Student: The target is bacterial 3,4-dihydroxy-2-butanone-4-phosphate synthase, with this sequence: MEEIIKALRNNEIIIVTDDEDRENEADMVCAGENVTGEMINIMAKYARGLICTPIGKNIAKQFDLDMMVQNNTDNHETAFTVSIDHVNTETGISAFERAETIRALADNNTKASDFRRPGHVFPLIAKDKGVLVREGHTEATVDLMRISNLKEIGLCCEIMADDG

The starting minibinder is: RREQIEGLRREGQSAVILEIDLPRRIEANPEAREVYERSQRDGASGEELAERLSPFLPALLQVERDEP

The predicted pose of the binder on its target:
């Protein structure tokens, strides 16, 4: 556990895996606090999945990040909020702009009105009681932030096979 | 997966691997196993079970030491 905490506090990317099935699902995970455009570029290059931003419920409430759908009928029950871009970004899609938007979620001076909706950052709301209530990478990411004494803002990106 | 680990290392990342397998980790931890079994006998809900197991969470999230 100390090795994971050190990596996350040092702004490094870790790999989180699930041993429940034969498909060997895995995500790249890092902390959202102090994330850089370089870290986002690394995830995009090597994982190739959708880069999402797991957040705790308190942060979702602070920034009025509501569920994308009120009655979630998704088979995976993923708790997407509306997507966001920080108002200081131009297109919002570049790795550096996405990093700016995500860091703003961790900035005590940021207000809910500082985000455009929709955008290119995809928050996911983790269950408040974490991975012990719902064994998912969203909850695991936020729990790892908590264990590492970091703000409850992370990034996760599914590692895609090259052959699709 | 090896390709992704090698890529991360070329980018200066430690590429530490964490495997999530809570049922196995609970079974392997005698204190957590006892809490889990008692909670099942008590009919504890998912959130109540999570609260009872919360003190064990760091031990239940073990680092998988893959060959670097």
């Amino acid at each position: 556990m100390e090795e994971i905490i050190k990596a996350l506090r040092n702004n490094e990317i870790i790999i989180v895996t699930d041993d429940e099935d034969r498909e060997n699902e895995a995500d790249m995970v890092c902390a959202g606090e102090n994330v850089t455009g370089e870290m986002i570029n690394i995830m995009a290059k090597y994982a190739r999945g959708l880069i999402c931003t797991p957040i705790g419920k308190n942060i979702a409430k602070q920034f009025d990040l509501d569920m994308m759908v009120q009655n979630n009928t998704d088979n995976h029950e993923t708790a997407f909020t509306v997507s966001i871009d920080h108002v200081n970004t131009e297109t919002g899609i570049s790795a550096f702009e996405r990093a700016e938007t995500i860091r703003a979620l961790a900035d005590n001076n940021t207000k809910a009105s500082d985000f455009r909706r929709p955008g290119h950052v995809f928050p996911l709301i983790a269950k408040d009681k974490g991975v012990l209530v719902r064994e998912g990478h969203t909850e695991a990411t936020v729990d790892l932030m908590r264990i590492s004494n970091l703000k409850e803002i992370g990034l996760c990106c599914e590692i895609m096979a090259d052959d699709g | 997966r090896r390709e992704q680990i090698e890529g991360l290392r070329r980018e200066g990342q430690s590429a530490v691997i964490l495997e999530i397998d809570l049922p196995r980790r609970i079974e392997a931890n005698p204190e957590a196993r006892e809490v889990y079994e008692r909670s099942q006998r008590d009919g504890a809900s998912g959130e109540e079970l999570a609260e009872r197991l919360s003190p064990f969470l760091p031990a239940l999230l073990q680092v998988e030491r893959d060959e670097p």

Tutor: All structures and outcomes here are computed predictions, plausible but unconfirmed by experiment.

Student: What does Arg1Glu + Leu53His + Leu57Ile do to the binder?

Tutor: Arg1 hydrogen-bonds to the backbone of target Asn24. Both leucines rest on target Leu132, and Leu57 also reaches target Asp143 and Ile147. Predicted affinity falls, and no reliable pose emerges. Polar histidine and beta-branched isoleucine may fit that largely hydrophobic patch poorly, though the charge reversal could contribute.

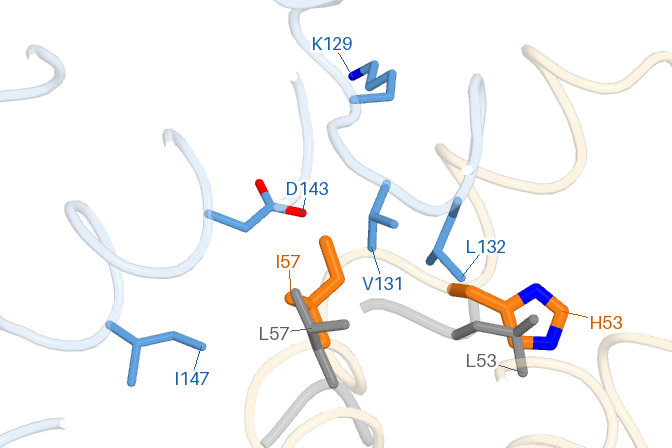
Leu57Ile and Leu53His near target Leu132, Asp143 and Ile147, with old side chains gray, new ones orange and target residues blue. Throughout, dashed lines are the polar contacts of just the one model drawn; the text counts only contacts that most of the models share.

Student: What about Ile5Phe + Glu19Gln + Ile20Glu?

Tutor: Ile5 contacts target Ile15, and Glu19 grazes target Thr17 and Asp19. Ile20 lies against target Val16 and Glu135 while pairing backbones with target Thr17. This design underperforms the start in silico, with its placement uncertain. Putting a carboxylate between a hydrophobic side chain and another acid is a likely cost.

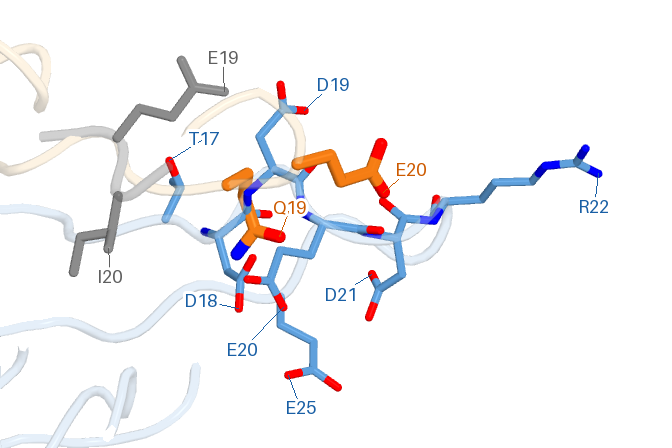
Ile20Glu and Glu19Gln, overlaid on the earlier pose, near target Thr17, Asp18 and Asp19.

Student: And Arg1Lys + Ile20Val + Arg65Lys?

Tutor: Arg1 and Ile20 have the contacts just described, while Arg65 has no lasting partner. Predicted affinity is about level, so the start stays. Lys1 loses target Asn24. Val20 loses target Val16 but retains target Thr17 and Glu135, suggesting that a smaller hydrophobic residue can sustain the strand pairing.

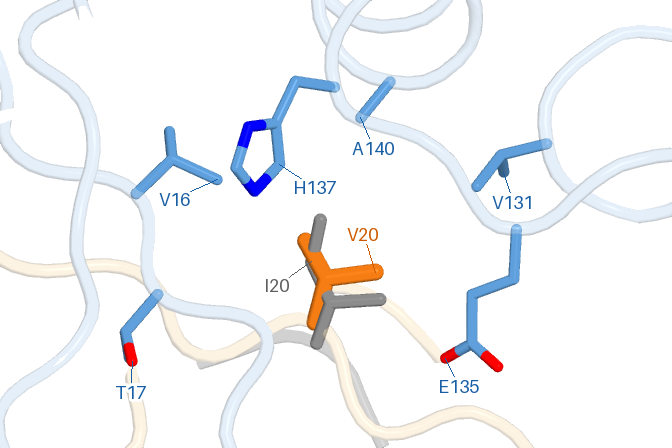
Ile20Val near target Val16, Thr17 and Glu135.

Student: How does Gln13Phe + Glu19Thr + Leu61Ala fare?

Tutor: Loop residue Gln13 touches target Glu12 and hydrogen-bonds to the backbone of target Ile13. Glu19 makes only glancing contacts, as does Leu61 with target Met1, Leu144 and Ile147. Predicted affinity drops, and the pose is unresolved. Phenylalanine cannot supply glutamine's side-chain hydrogen bond, which may be part of the reason.

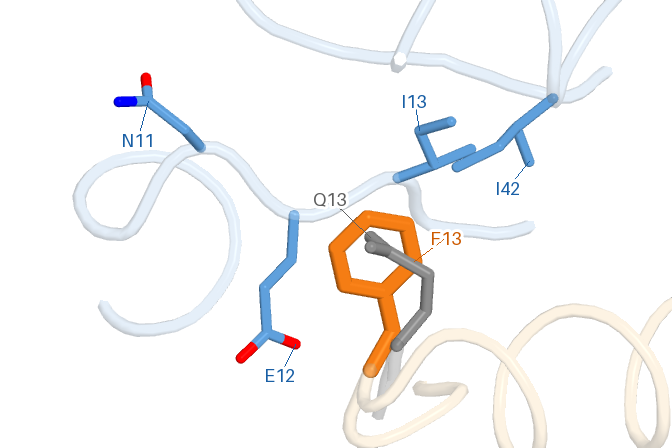
Gln13Phe near target Glu12, Ile13 and Ile42.

Student: What happens with Leu22Pro + Pro23Ala + Asp66Glu?

Tutor: Leu22, in the second helix, covers target Val131, Leu132 and Glu135, bonding to the last through its backbone. Pro23 brushes that glutamate, and Asp66 has no stable contact. The design underperforms in silico and has no dependable pose. Proline lacks both leucine's reach and a backbone NH, so it could disrupt packing and bonding together.

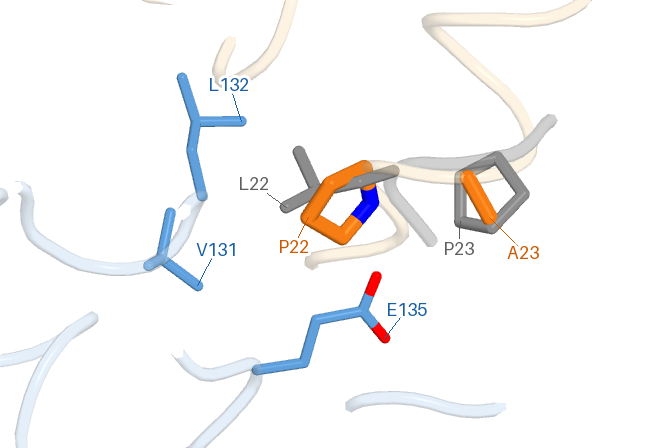
Leu22Pro and Pro23Ala near target Val131, Leu132 and Glu135.

Student: And Gln13Phe + Val35Ile + Leu61Ala?

Tutor: Gln13 bonds to target Ile13, Leu61 skims the surface, and Val35, in the third helix, has no steady partner. Predicted affinity falls, with no clear pose. The recurring Gln13Phe and Leu61Ala look responsible, but cannot be separated here.

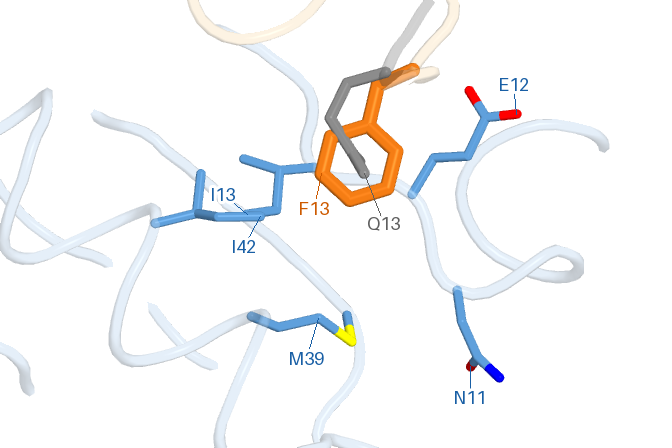
Gln13Phe near target Glu12, Ile13 and Met39.

Student: What of Arg10Leu + Ser14Met + Glu19Leu?

Tutor: Ser14 hydrogen-bonds to target Glu12 through both backbone and side chain. Arg10 grazes target Tyr46, and Glu19 grazes target Thr17. The result underperforms in silico and cannot be placed reliably. Losing serine's hydroxyl may matter, as may exposing three hydrophobic side chains.

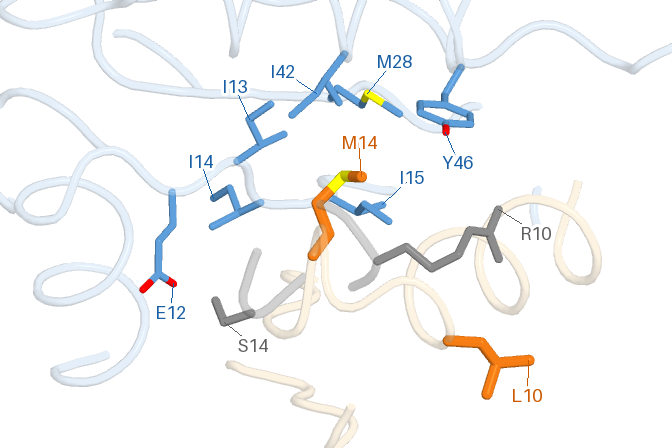
Ser14Met and Arg10Leu near target Glu12 and Tyr46.

Student: How about Gln13Asn + Ile20Leu + Leu22Pro?

Tutor: Gln13 holds target Ile13, Ile20 meets target Val16 and Glu135, and Leu22 covers target Val131 and Leu132. Predicted affinity declines, leaving the new contacts uncertain. Leu22Pro is the main suspect, having appeared in an earlier loss, so this says little about its companions.

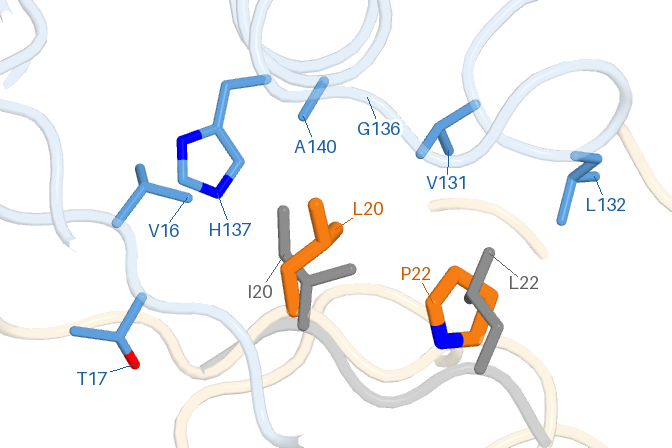
Ile20Leu and Leu22Pro near target Val16, Val131 and Leu132.

Student: What follows from Gln13Lys + Asp21Glu + Gly46Lys?

Tutor: Gln13 sits by target Glu12 and Ile13, while Asp21 and Gly46 lightly touch target Glu135 and Val133, respectively. Predicted affinity holds roughly steady, and the start remains the best design so far. Lys13 moves to target Tyr46, Glu21 approaches the like-charged target Asp19, and binder Gln4 gains a hydrogen bond to target Asp162. Gains and losses may cancel, and Gln13's bond seems dispensable.

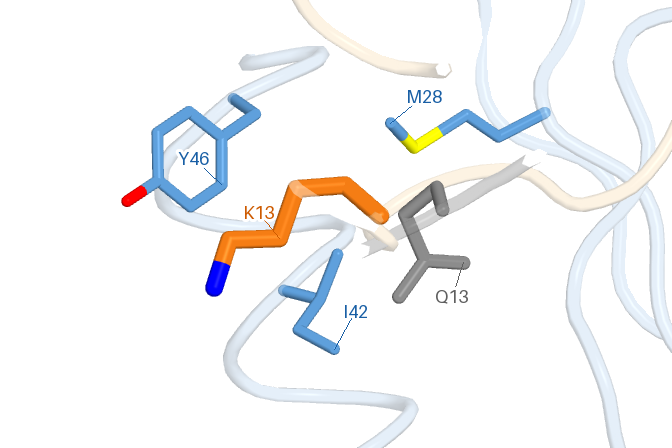
Gln13Lys near target Met28, Ile42 and Tyr46, with the old binder overlaid on the new pose.

Student: And Val16Tyr + Leu18Val + Glu19Thr?

Tutor: All lie in the binder's first strand, which pairs with target Ile15 and Thr17. Binder Val16 touches target Ile4, Leu18 touches target Val16 and Leu144, and Glu19 hardly engages. Predicted affinity rises, making this the best design so far and the base for what follows.

The backbone pairing survives. Tyr16 spans target Glu3 and Ile4, Val18 turns to target Ile4, and Thr19 settles on target Thr17. The ring offers more surface, and beta-branched valine and threonine favor strands, so any of the three could help.

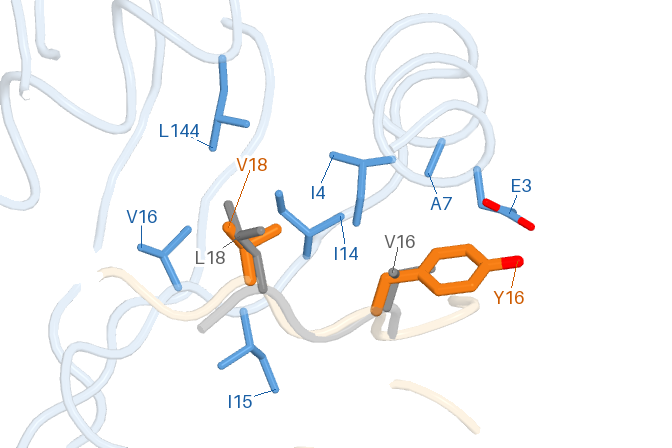
Leu18Val and Val16Tyr near target Glu3, Ile4 and Ile15.

Student: What does Gly7Val + Leu57Asn + Pro58Ile do?

Tutor: Gly7 skims target Tyr46. In the fourth helix, Leu57 contacts target Val131, Leu132, Asp143 and Ile147, the last shared with Pro58. Predicted affinity falls sharply, without a trustworthy pose. Polar asparagine probably suits this patch badly, though the other replacements could reshape the helices.

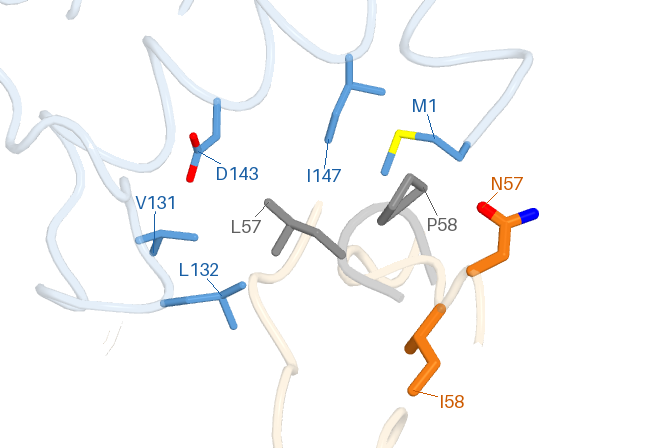
Leu57Asn and Pro58Ile, overlaid on the earlier pose, near target Leu132, Asp143 and Ile147.

Student: And Ile5Tyr + Leu57Asp + Arg65Asn?

Tutor: Ile5 rests on target Ile15, Leu57 fills that same patch, and Arg65 has no regular contact. This design underperforms badly in silico, and its pose is unsettled. Aspartate would remove hydrophobic packing and bring negative charge near target Asp143, a plausible double penalty.

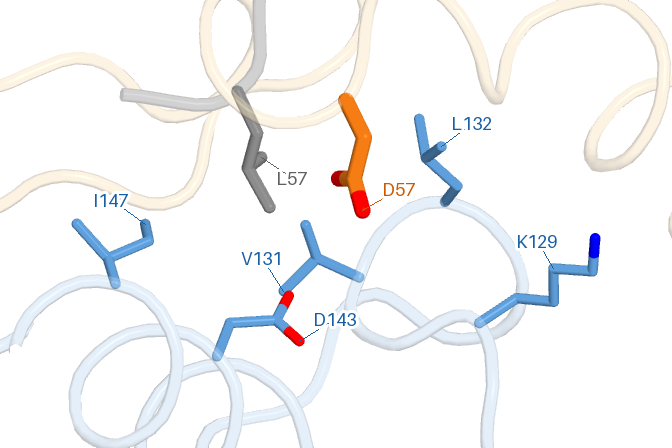
Leu57Asp near target Val131, Leu132, Asp143 and Ile147.

Student: What about Arg10Glu + Asp21Gly + Ala50Ile?

Tutor: Arg10 brushes target Tyr46, Asp21 lies near the like-charged target Glu135, and Ala50 sits against target Leu132. Predicted affinity goes down, with no firm pose to explain why. Isoleucine might crowd a snug contact, or glycine might loosen the loop.

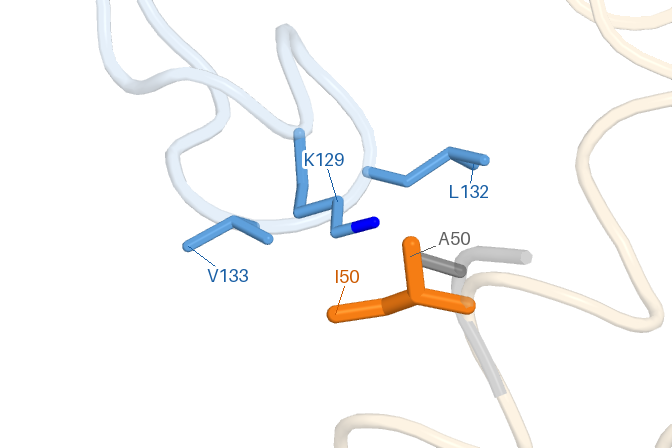
Ala50Ile near target Lys129, Leu132 and Val133.

Student: How does Ala15Ile + Ile20Leu + Gly46Pro compare?

Tutor: Ala15 and Gly46 only graze target Ile13 and Val133, respectively, while Ile20 contacts target Val16, Glu135 and Ala140. This design far outperforms the best design so far in silico, and all three replacements carry forward.

Leu20 keeps those contacts and adds target Asp18, and the backbone of binder Asp21 now bonds to target Glu135. Binder Gln4 also bonds to the backbone of target Met160, though the first helix loses some packing. Leucine may fit its pocket better. Binder Ile15 and Pro46 scarcely touch the target but could stiffen the fold, so the credit cannot be assigned.

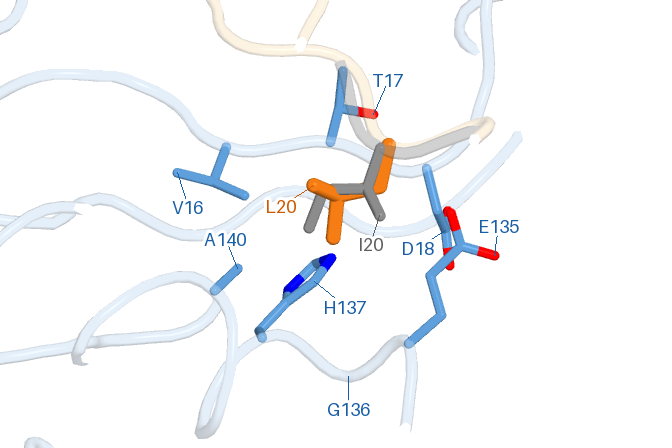
Ile20Leu near target Val16, Asp18, Glu135 and Ala140.

Student: What happens with Leu20Ile + Leu60Thr + Leu61Thr?

Tutor: Leu20 occupies that pocket, Leu60 brushes target Leu132, and Leu61 leans on target Met1. Predicted affinity drops steeply, and placement becomes uncertain. That fits a preference for leucine at position 20, but the smaller, polar threonines could also weaken packing.

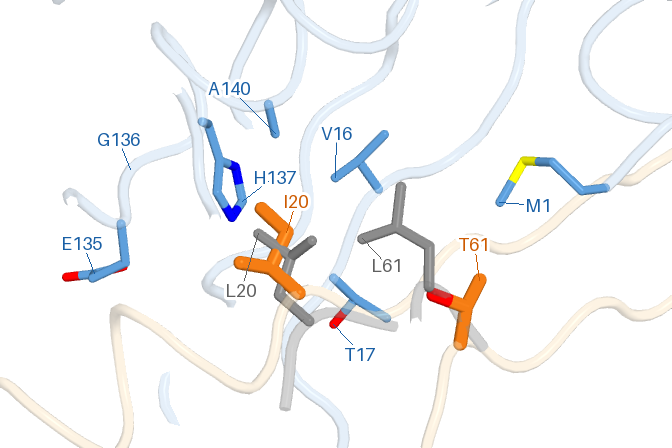
Leu20Ile and Leu61Thr near target Met1, Val16 and Glu135.

Student: And Arg1Ala + Gln13Phe + Ser39Ala?

Tutor: Arg1 now lies along target Arg22, Ala26 and Ile159, Gln13 holds target Glu12 and Ile13, and Ser39 has no steady partner. The design underperforms heavily in silico. Ala1 makes backbone bonds with target Arg22 and Asn24, while Phe13 shifts to target Ile42 and Tyr46. Binder Gln4 loses its bond to target Met160, and binder Leu8 leaves target Ile13. The bulky ring may be displacing the first helix.

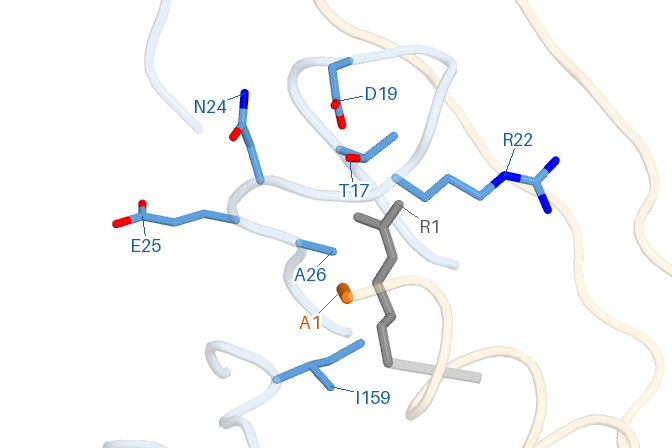
Arg1Ala near target Arg22, Asn24 and Ile159.

Student: What about Arg1Ala + Gln62Arg + Glu67Arg?

Tutor: Arg1 has those same partners, Gln62 grazes target Glu20, and Glu67 makes no lasting contact. Predicted affinity is essentially unchanged, so nothing carries forward. Ala1 retains target Ile159, and Arg62 forms a salt bridge with target Glu20, without evident net benefit. Arg1Ala seems tolerable, pointing toward Gln13Phe in the previous design.

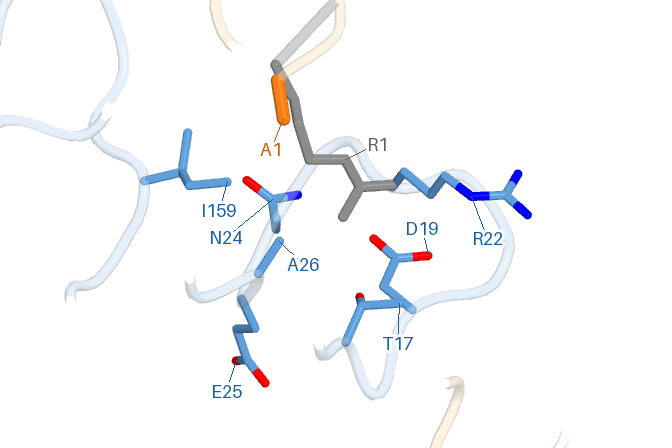
Arg1Ala near target Arg22, Ala26 and Ile159.

Student: And Glu47Thr + Gln62Arg + Val63Asn?

Tutor: Glu47 rests against target Lys129, Gln62 skims target Glu20, and Val63, in the second strand, covers target Met1 and Ile4. Predicted affinity falls a long way. Thr47 still touches the lysine, but Asn63 disengages, Arg62 forms no salt bridge, and binder Leu61 loses target Met1. Lost hydrophobic cover is a likely cause, though removing the negative charge at position 47 may contribute.

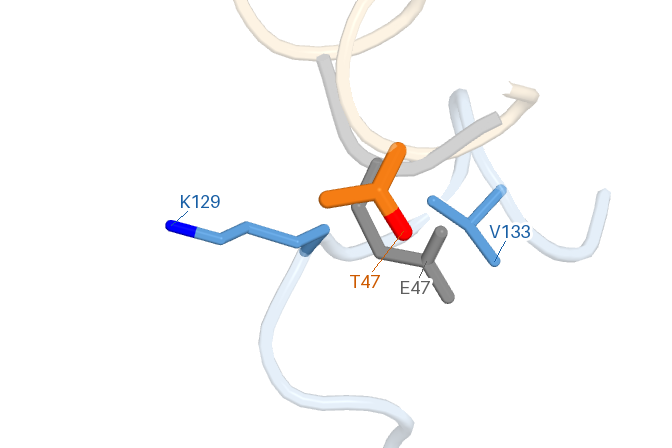
Glu47Thr near target Lys129 and Val133.

Student: Which design is best overall?

Tutor: The one carrying Ala15Ile + Val16Tyr + Leu18Val + Glu19Thr + Ile20Leu + Gly46Pro, which far outperforms the start in silico: RREQIEGLRREGQSIYIVTLDLPRRIEANPEAREVYERSQRDGASPEELAERLSPFLPALLQVERDEP

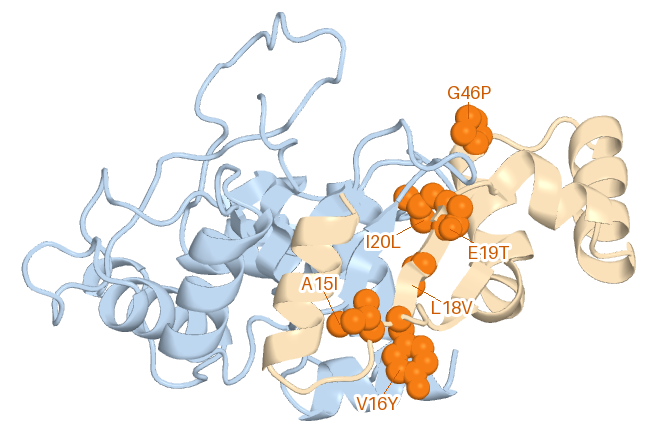
The final complex, with the target pale blue, the binder pale orange and side chains that differ from the start as orange spheres.

Student: So what does this target want from a binder?

Tutor: The predictions favor a strand paired with target Ile15 and Thr17. It carries an aromatic residue at binder position 16 and valine at 18 against target Ile4, threonine at 19, and leucine at 20 among target Val16, Glu135 and Ala140. They also favor hydrophobic cover on either side: binder Leu22, a small Ala50, Leu53 and Leu57 around target Leu132, and binder Leu61 and Val63 by target Met1. Polar contacts complete the interface, with hydrogen bonds from binder Gln4, Glu11 and Gln13, and a salt bridge from binder Glu51 to target Lys129.

They disfavor polar or charged residues at binder positions 20, 57 and 63, proline at 22 and phenylalanine at 13. Because the replacements come in groups, each preference is an inference, strongest where it recurs, as at positions 13, 22 and 57.